Changes to a nanobody against a bacterial ABM domain protein

The starting design is a nanobody modelled against a largely helical face of a bacterial ABM domain-containing protein. All structures and outcomes described here are calculated, and none has been measured. Residues are numbered sequentially along each chain, not by an antibody scheme.

Target: MLLQIYFKVSDENGRAFEEMFRDVYVPAMQVQEGYIGSRLLRLFSPEMHSEISARNTEFNYQMNLVFDTEENRRNWAASDEHSVAFPKAQALAEDVAWRAYDVAEEDSFK

Starting nanobody: QVQLVETGGGLVQAGGSLRLSCVASGGTFSDYRFGWFRQAPGKERDFVAGIARNGRATYYQDSVKGRFTISRDNAKNTVYLQMNSLKPEDTAVYYCKARKGGTRYSDEDGIVWGRGTLVTVSS

In silico complex, binder last:
Amino acid sequence: MLLQIYFKVSDENGRAFEEMFRDVYVPAMQVQEGYIGSRLLRLFSPEMHSEISARNTEFNYQMNLVFDTEENRRNWAASDEHSVAFPKAQALAEDVAWRAYDVAEEDSFK
Amino acid sequence: QVQLVETGGGLVQAGGSLRLSCVASGGTFSDYRFGWFRQAPGKERDFVAGIARNGRATYYQDSVKGRFTISRDNAKNTVYLQMNSLKPEDTAVYYCKARKGGTRYSDEDGIVWGRGTLVTVSS
Repeated sequence: MLLQIYFKVSDENGRAFEEMFRDVYVPAMQVQEGYIGSRLLRLFSPEMHSEISARNTEFNYQMNLVFDTEENRRNWAASDEHSVAFPKAQALAEDVAWRAYDVAEEDSFK
Repeated sequence: QVQLVETGGGLVQAGGSLRLSCVASGGTFSDYRFGWFRQAPGKERDFVAGIARNGRATYYQDSVKGRFTISRDNAKNTVYLQMNSLKPEDTAVYYCKARKGGTRYSDEDGIVWGRGTLVTVSS
């Protein structure tokens, strides 16, 4: 399963947010059952979005979190380590939202 | 159910070191992930450190990161907390917590606590 978490982060906090993901959020997930992996994504500039006709959003950062099951993702969300890590991510952001997905199909092109 | 007994607490001067041990019995040790918590007088019990079932991943509260090390020895059914550069604010009762893998985190049947061991750090 995939959880997408959207963050609105000021330009001033951008570097601190990326360092927090690496140094705080990733280690907290690595101790969890069923954690597979994650990515932190930075939104392209508004100029770059215009060039590709992409829709704009105020959420300039996105975490993609992958767990083997929704149960284990819920175990992560309720974990002691999450209770320490998530407030630090929130403290660097002006807004937070999320969506969860089942992976319907997958391809790995070499 | 696993049973947990903490040892290694005591009185130590600031800047000193202690090693806490949590011995697990009555279960399959490798089925569990472990954490250390502490409770100072008049405060809530706070997270200190966690370790994965396979022992490869660890996590620490910021106030102890770089000073404390959690580890596990599956052959001895023991979890350790190595505490270095101790400060008076580290004074607390330290508790070992176990959670069986594959259980809901909120499920009390999957959680086991030790009795605690007192650590006193004098200035």

In CDR2, the binder's A52, A57 and Y59 gather around target V31, and R53 forms a salt bridge with target E33. R33 in CDR1 also touches target V31, hydrogen bonds to Q32 and pairs with E81. In CDR3, K97 pairs with target D80, while T103 and Y105 make backbone hydrogen bonds to target N75. The framework joins in: F37 and F47 rest against target D80, D62 pairs with target K88, and K65 bonds to the backbone of target D23. Each trial changes the incumbent, the best nanobody so far.

Trial 1 makes the change A57Y, at an alanine lying against target Q30 and V31. Predicted binding is improved, and this variant becomes the incumbent. The tyrosine meets the same residues, probably covering them more fully with its ring. Elsewhere, binder R104 gains contact with target E71, while K65 loses its bond to target D23 and Y105 no longer rests on target S79 and D80.

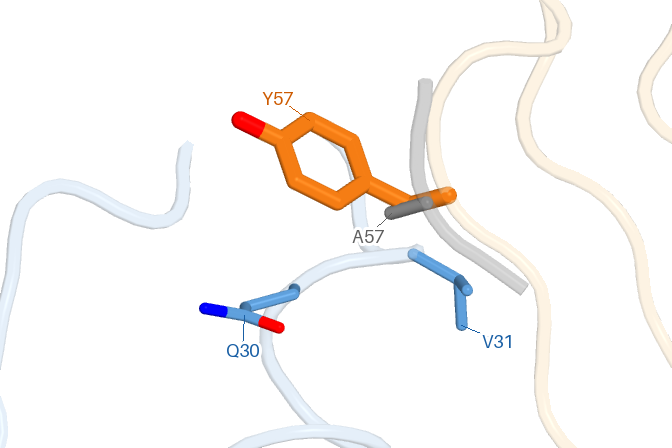
A57Y beside target Q30 and V31, with the old side chain in gray, the new one in orange and target residues in blue. In every panel, a dashed line is a polar contact in that particular model; the discussion ignores those that don't recur across predictions.

Trial 2 tries G102Y, at a CDR3 glycine with no lasting target contact. Computed binding goes down sharply, and the model cannot place the variant with confidence. Glycine permits backbone shapes that other residues resist, so the loop may need that freedom, or may lack room for a ring.

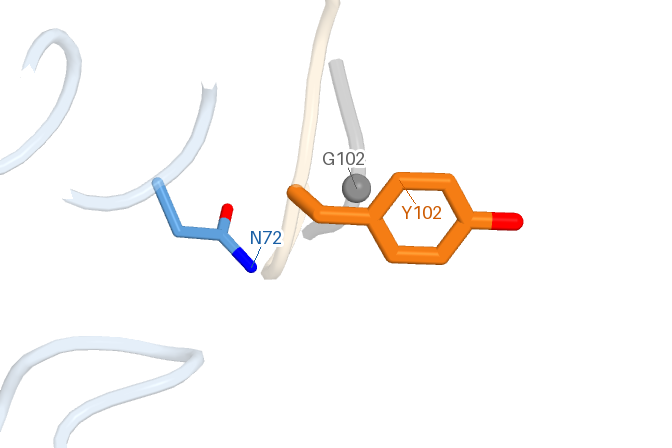
G102Y with target N72.

In trial 3, Y59L replaces a tyrosine that spans target P27, A28, V31, E81 and V84. The variant ranks lower. Leucine keeps P27, A28 and E81 but misses both valines, and binder R33, F47 and R104 also lose contacts. A shorter, branched side chain seems unable to fill this patch as a flat ring does.

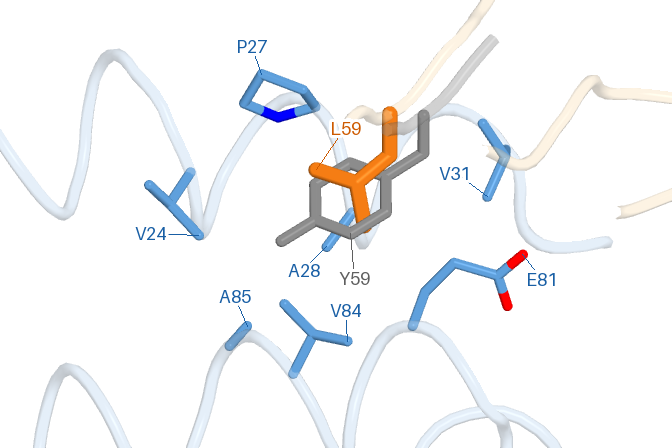
Y59L among target V24, P27, A28, V31, E81, V84 and A85.

Trial 4, Y57S, exchanges the ring lying on target Q30 and V31 for a small polar group. Predicted binding is reduced. Serine still touches V31 and hydrogen bonds to the backbone of Q30, but that bond apparently does not repay the lost surface.

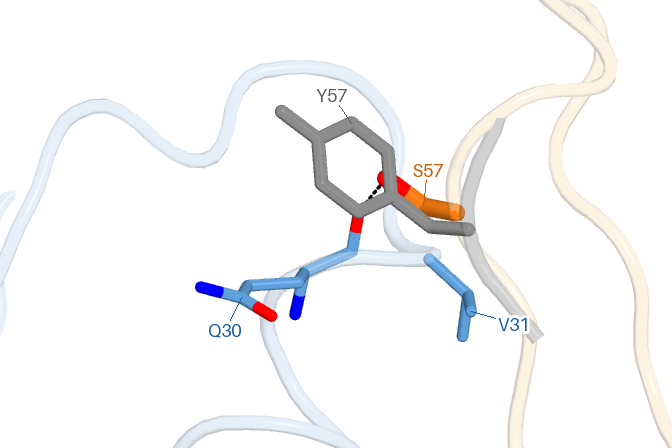
Y57S with target Q30 and V31.

Trial 5 puts a larger ring in the same place over target Q30 and V31, with Y57W. By the model, this variant is far less likely to bind. No reliable pose emerges, so the cause is uncertain, though tryptophan's fused rings may be too wide for the site.

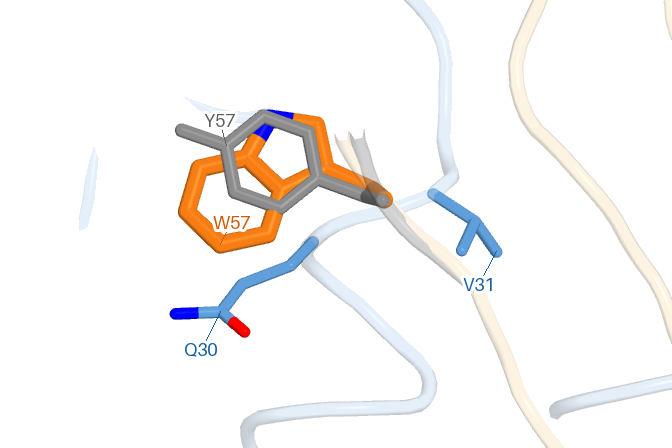
Y57W with target Q30 and V31.

Trial 6 combines Y57G and R104K. In the incumbent, Y57 covers target Q30 and V31, and R104 lies against target E71 and forms a salt bridge with it. The pair is computed to be unfavorable. Glycine and lysine only graze those partners, and binder Y59 trades target V31 for V24. Losing the ring could cost binding, as it seems to with serine, but the two changes cannot be separated.

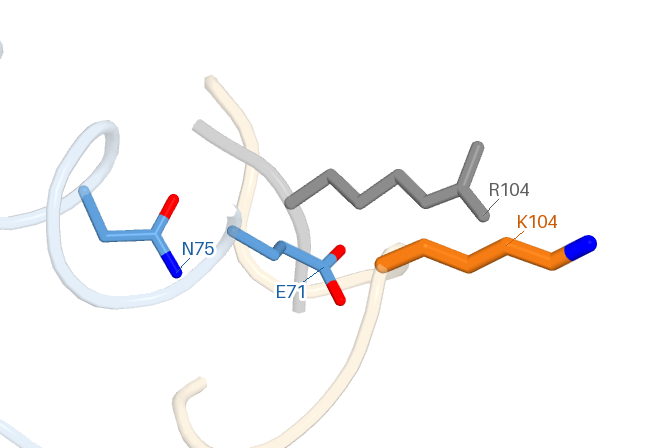
R104K with target E71 and N75.

Trial 7 is R99T, at a CDR3 arginine that only brushes target N75. It ranks far lower, with no dependable placement on the target. So faint a contact does not explain the result. The arginine might support the loop's shape, or its charge might suit this acidic surface.

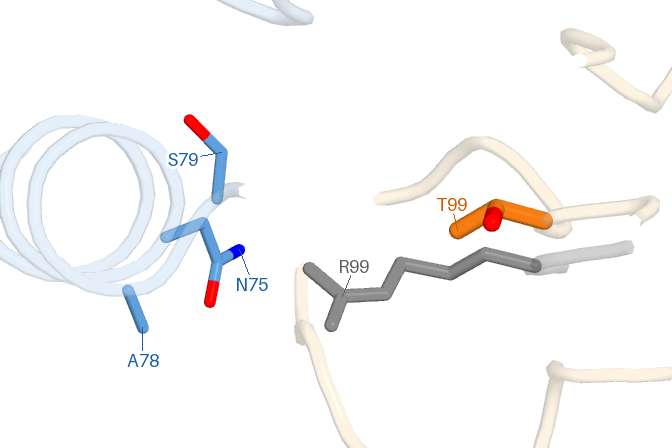
R99T near target N75, A78 and S79.

In trial 8, Y105W replaces a tyrosine that rests on target N75 and A78 and bonds to N75 through its backbone. Predicted binding is greatly reduced, and the pose becomes uncertain. Tryptophan has the same backbone groups, so the likelier trouble is a larger ring that does not fit against the helix.

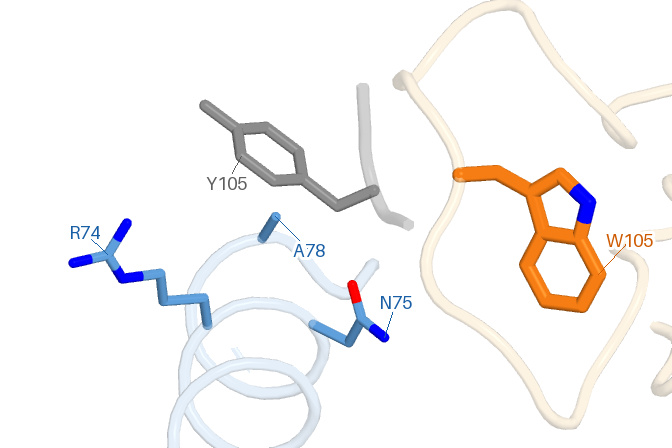
Y105W, overlaid on the incumbent's pose, with target R74, N75 and A78.

Trial 9 makes the change K97Y, at the lysine that pairs with target D80. Computed binding falls steeply, and the model settles on no convincing complex. Tyrosine cannot supply the positive charge, and its bulk may also disturb the base of CDR3.

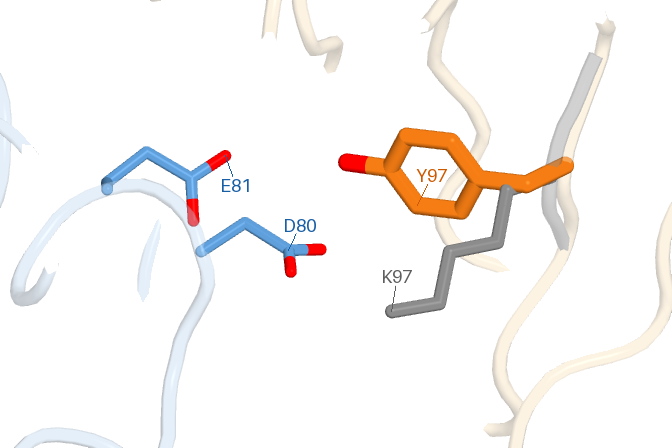
K97Y, overlaid on the incumbent's pose, with target D80 and E81.

Trial 10 pairs A52P with T58N. Binder A52 sits against target V31, while T58 skims target P27 and V31. The combination is computed to be strongly unfavorable and yields no trustworthy pose. Proline restricts the backbone and could distort CDR2, although asparagine may share the blame.

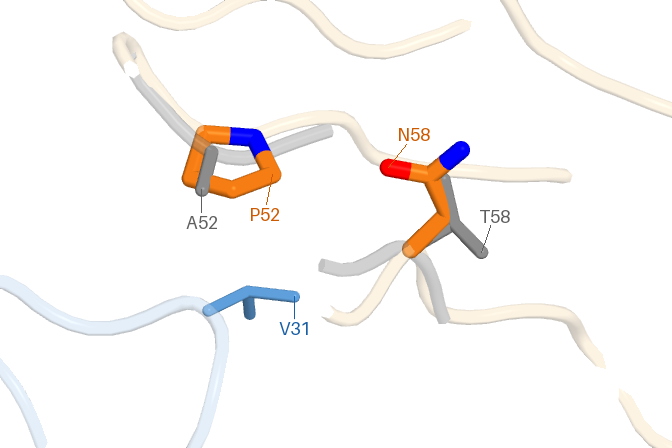
A52P and T58N, overlaid on the incumbent's pose, with target V31.

Trial 11 combines T58S and T103E, at the threonine that skims target P27 and V31 and the one whose backbone bonds to target N75. The variant ranks higher, and both changes pass into the incumbent. S58 grazes only V31, E103 keeps the backbone bond, and binder R33 loses its hydrogen bond to target Q32. These contacts do not account for the gain, and neither change can be credited alone.

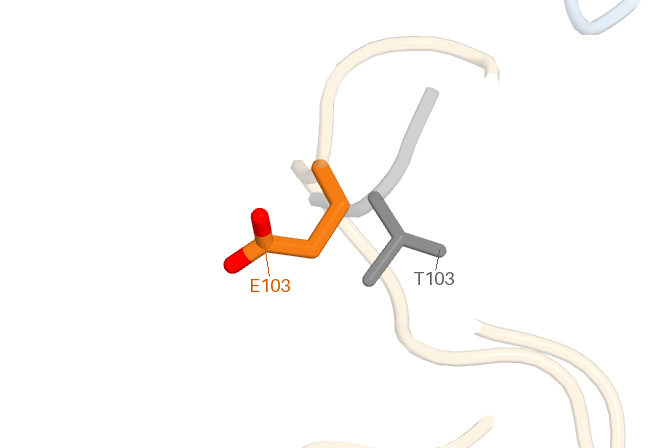
T103E, with no target residue near enough to draw.

Trial 12 applies G102Y to the new incumbent, in which the glycine lightly touches target E33. Predicted binding is reduced, though less severely than in trial 2. The tyrosine also just grazes E33. It seems to give up glycine's flexibility and compactness without finding useful surface in return.

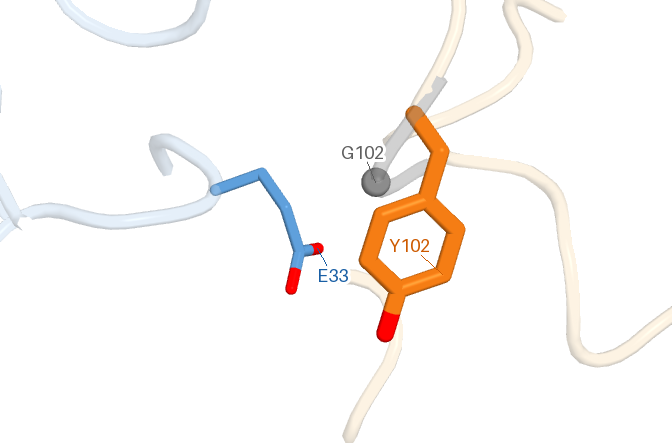
G102Y with target E33.

Trial 13 joins R33A with Y105W. Binder R33 lies on target V31, bonds to its backbone and pairs with target E81, while Y105 holds target N75 and A78. The model makes this variant far less likely to bind and cannot position it reliably. Alanine can make neither of arginine's polar side-chain contacts, but Y105W alone was already heavily penalized, so this says little about position 33.

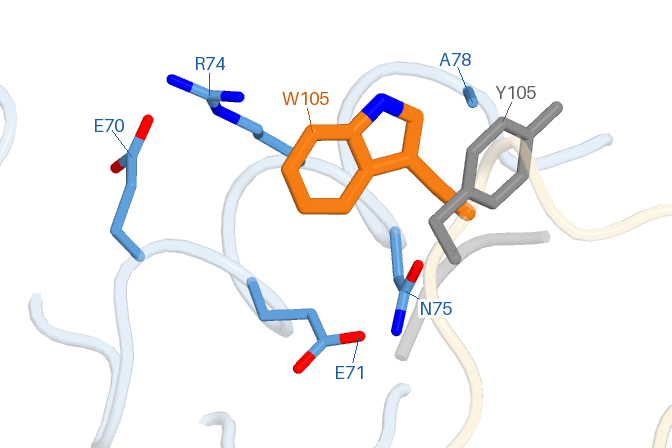
Y105W, overlaid on the incumbent's pose, with target E70, E71, R74, N75 and A78.

Trial 14, Y59F, removes the hydroxyl from the ring that spans target P27, A28, V31, E81 and V84. Computed binding goes up by a large margin, and the variant becomes the incumbent. Phenylalanine keeps all those contacts and adds target V24. The patch is mostly nonpolar, and burying a hydroxyl without a good partner is costly, so the plain ring probably settles in better. Together with the leucine result, this suggests that aromatic shape matters as well as hydrophobicity.

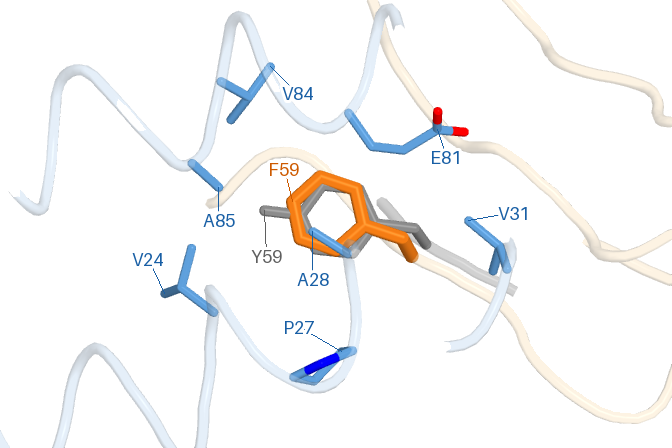
Y59F among target V24, P27, A28, V31, E81, V84 and A85.

Trial 15 tries I111T, at a CDR3 isoleucine with no persistent target contact. Predicted binding is essentially unchanged, and the incumbent stays. Threonine also makes no lasting contact, which probably explains why the added polarity matters little.

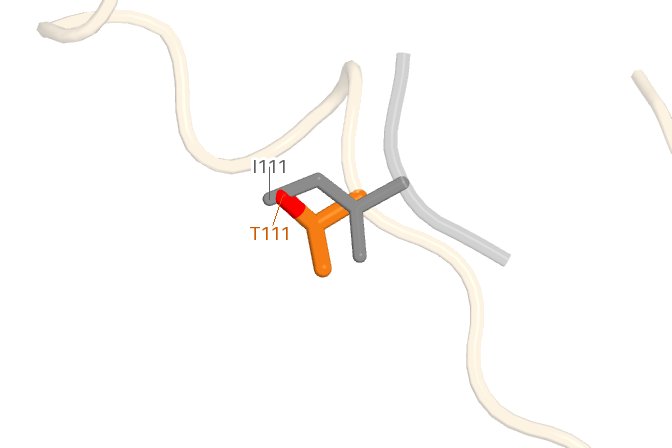
I111T, with no target residue near enough to draw.

Trial 16 reverses a charge with E103K, where the glutamate now only brushes target N75. The variant ranks about level and is not adopted. Lysine makes a backbone hydrogen bond to N75, as threonine and glutamate have done before. A contact made through the main chain can plausibly tolerate very different side chains.

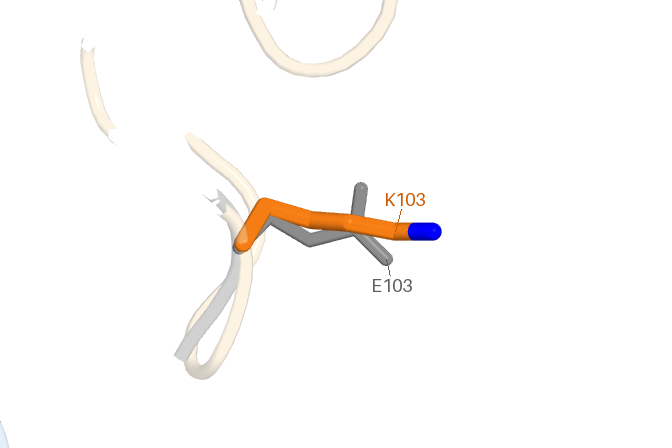
E103K, with no target residue near enough to draw.

In trial 17, K100R replaces a CDR3 lysine that has no regular partner on the target. Computed binding hardly moves, so the lysine stays. Arginine preserves the charge and likewise finds no partner.

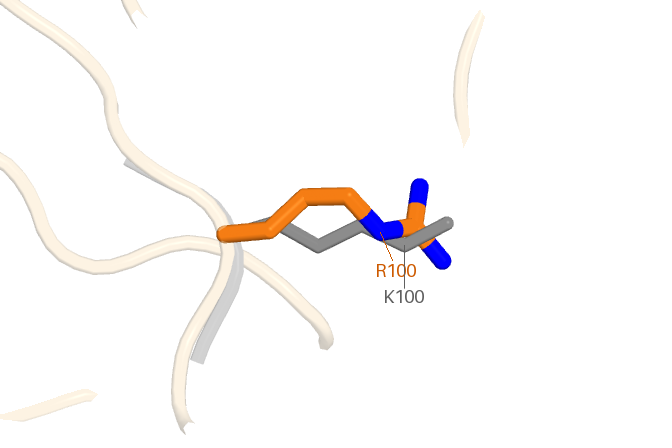
K100R, with no target residue near enough to draw.

Trial 18 combines E103K, at the residue brushing target N75, with D109L, at an aspartate that makes no stable target contact. Predicted binding is about the same, and neither change is kept. K103 again bonds to N75 through its backbone, and L109 stays clear of the target. Since E103K alone is neutral, D109L appears to matter little too.

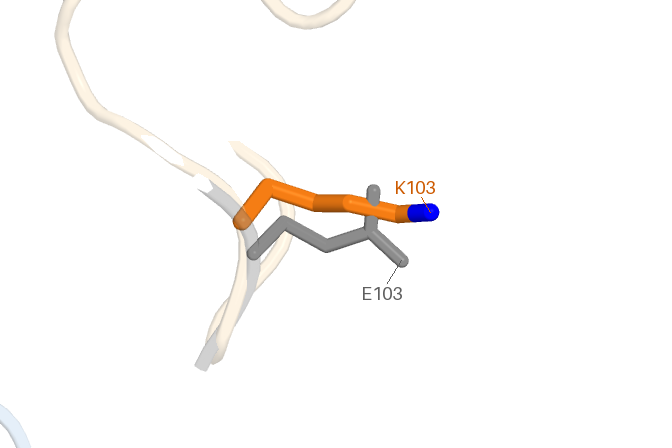
E103K, with no target residue near enough to draw.

Trial 19 makes the changes R33L and Y57L. Binder R33 links target V31 and E81, and Y57 covers target Q30 and V31. The variant ranks far lower and has no credible pose. The leucines remove both a salt bridge and a ring from around V31, and either loss could contribute.

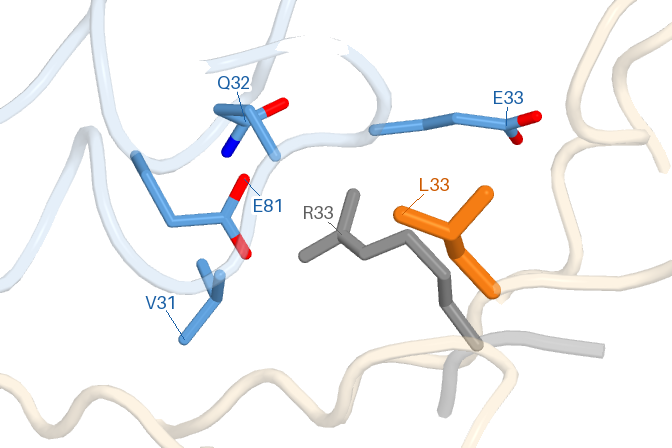
R33L with target V31, Q32, E33 and E81.

The best design overall is the incumbent from trial 14, carrying A57Y, T58S, Y59F and T103E. It ranks far higher than the start, and its interface is predicted with confidence.

Final nanobody: QVQLVETGGGLVQAGGSLRLSCVASGGTFSDYRFGWFRQAPGKERDFVAGIARNGRYSFYQDSVKGRFTISRDNAKNTVYLQMNSLKPEDTAVYYCKARKGGERYSDEDGIVWGRGTLVTVSS

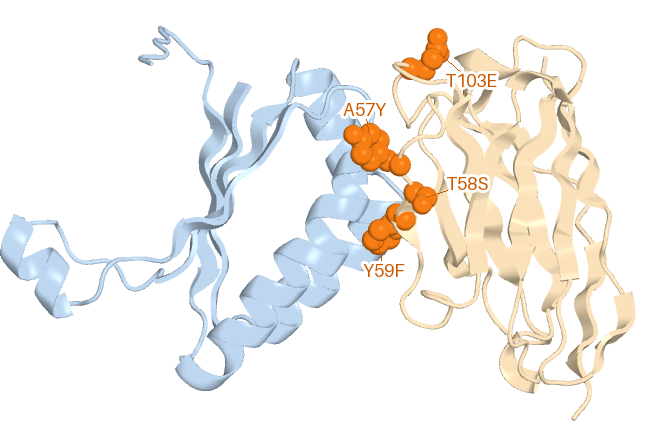
The final complex, with the target in pale blue, the binder in pale orange and side chains that differ from the start as orange spheres.

The predictions favor a binder that covers the target's nonpolar patch with rings of the right size. Phenylalanine suits binder position 59, against target V24, P27, A28, V31 and V84, better than tyrosine or leucine. At position 57, over target Q30 and V31, tyrosine is preferred to small residues and to tryptophan. Position 105 also favors tyrosine over tryptophan, along target R74, N75 and A78.

Around those rings, the best modelled design meets target acids with positive side chains: K97 at D80, R33 at E81, R53 at E33 and R104 at E71. Of these, only K97 is tested alone. Framework F37 and F47, and the pairing of D62 with target K88, persist but are untested. The predictions argue against replacing K97 with tyrosine, shortening R99 to threonine, putting a ring at G102, or combining proline at 52 with asparagine at 58, while binder positions 100, 103, 109 and 111 tolerate the changes tried.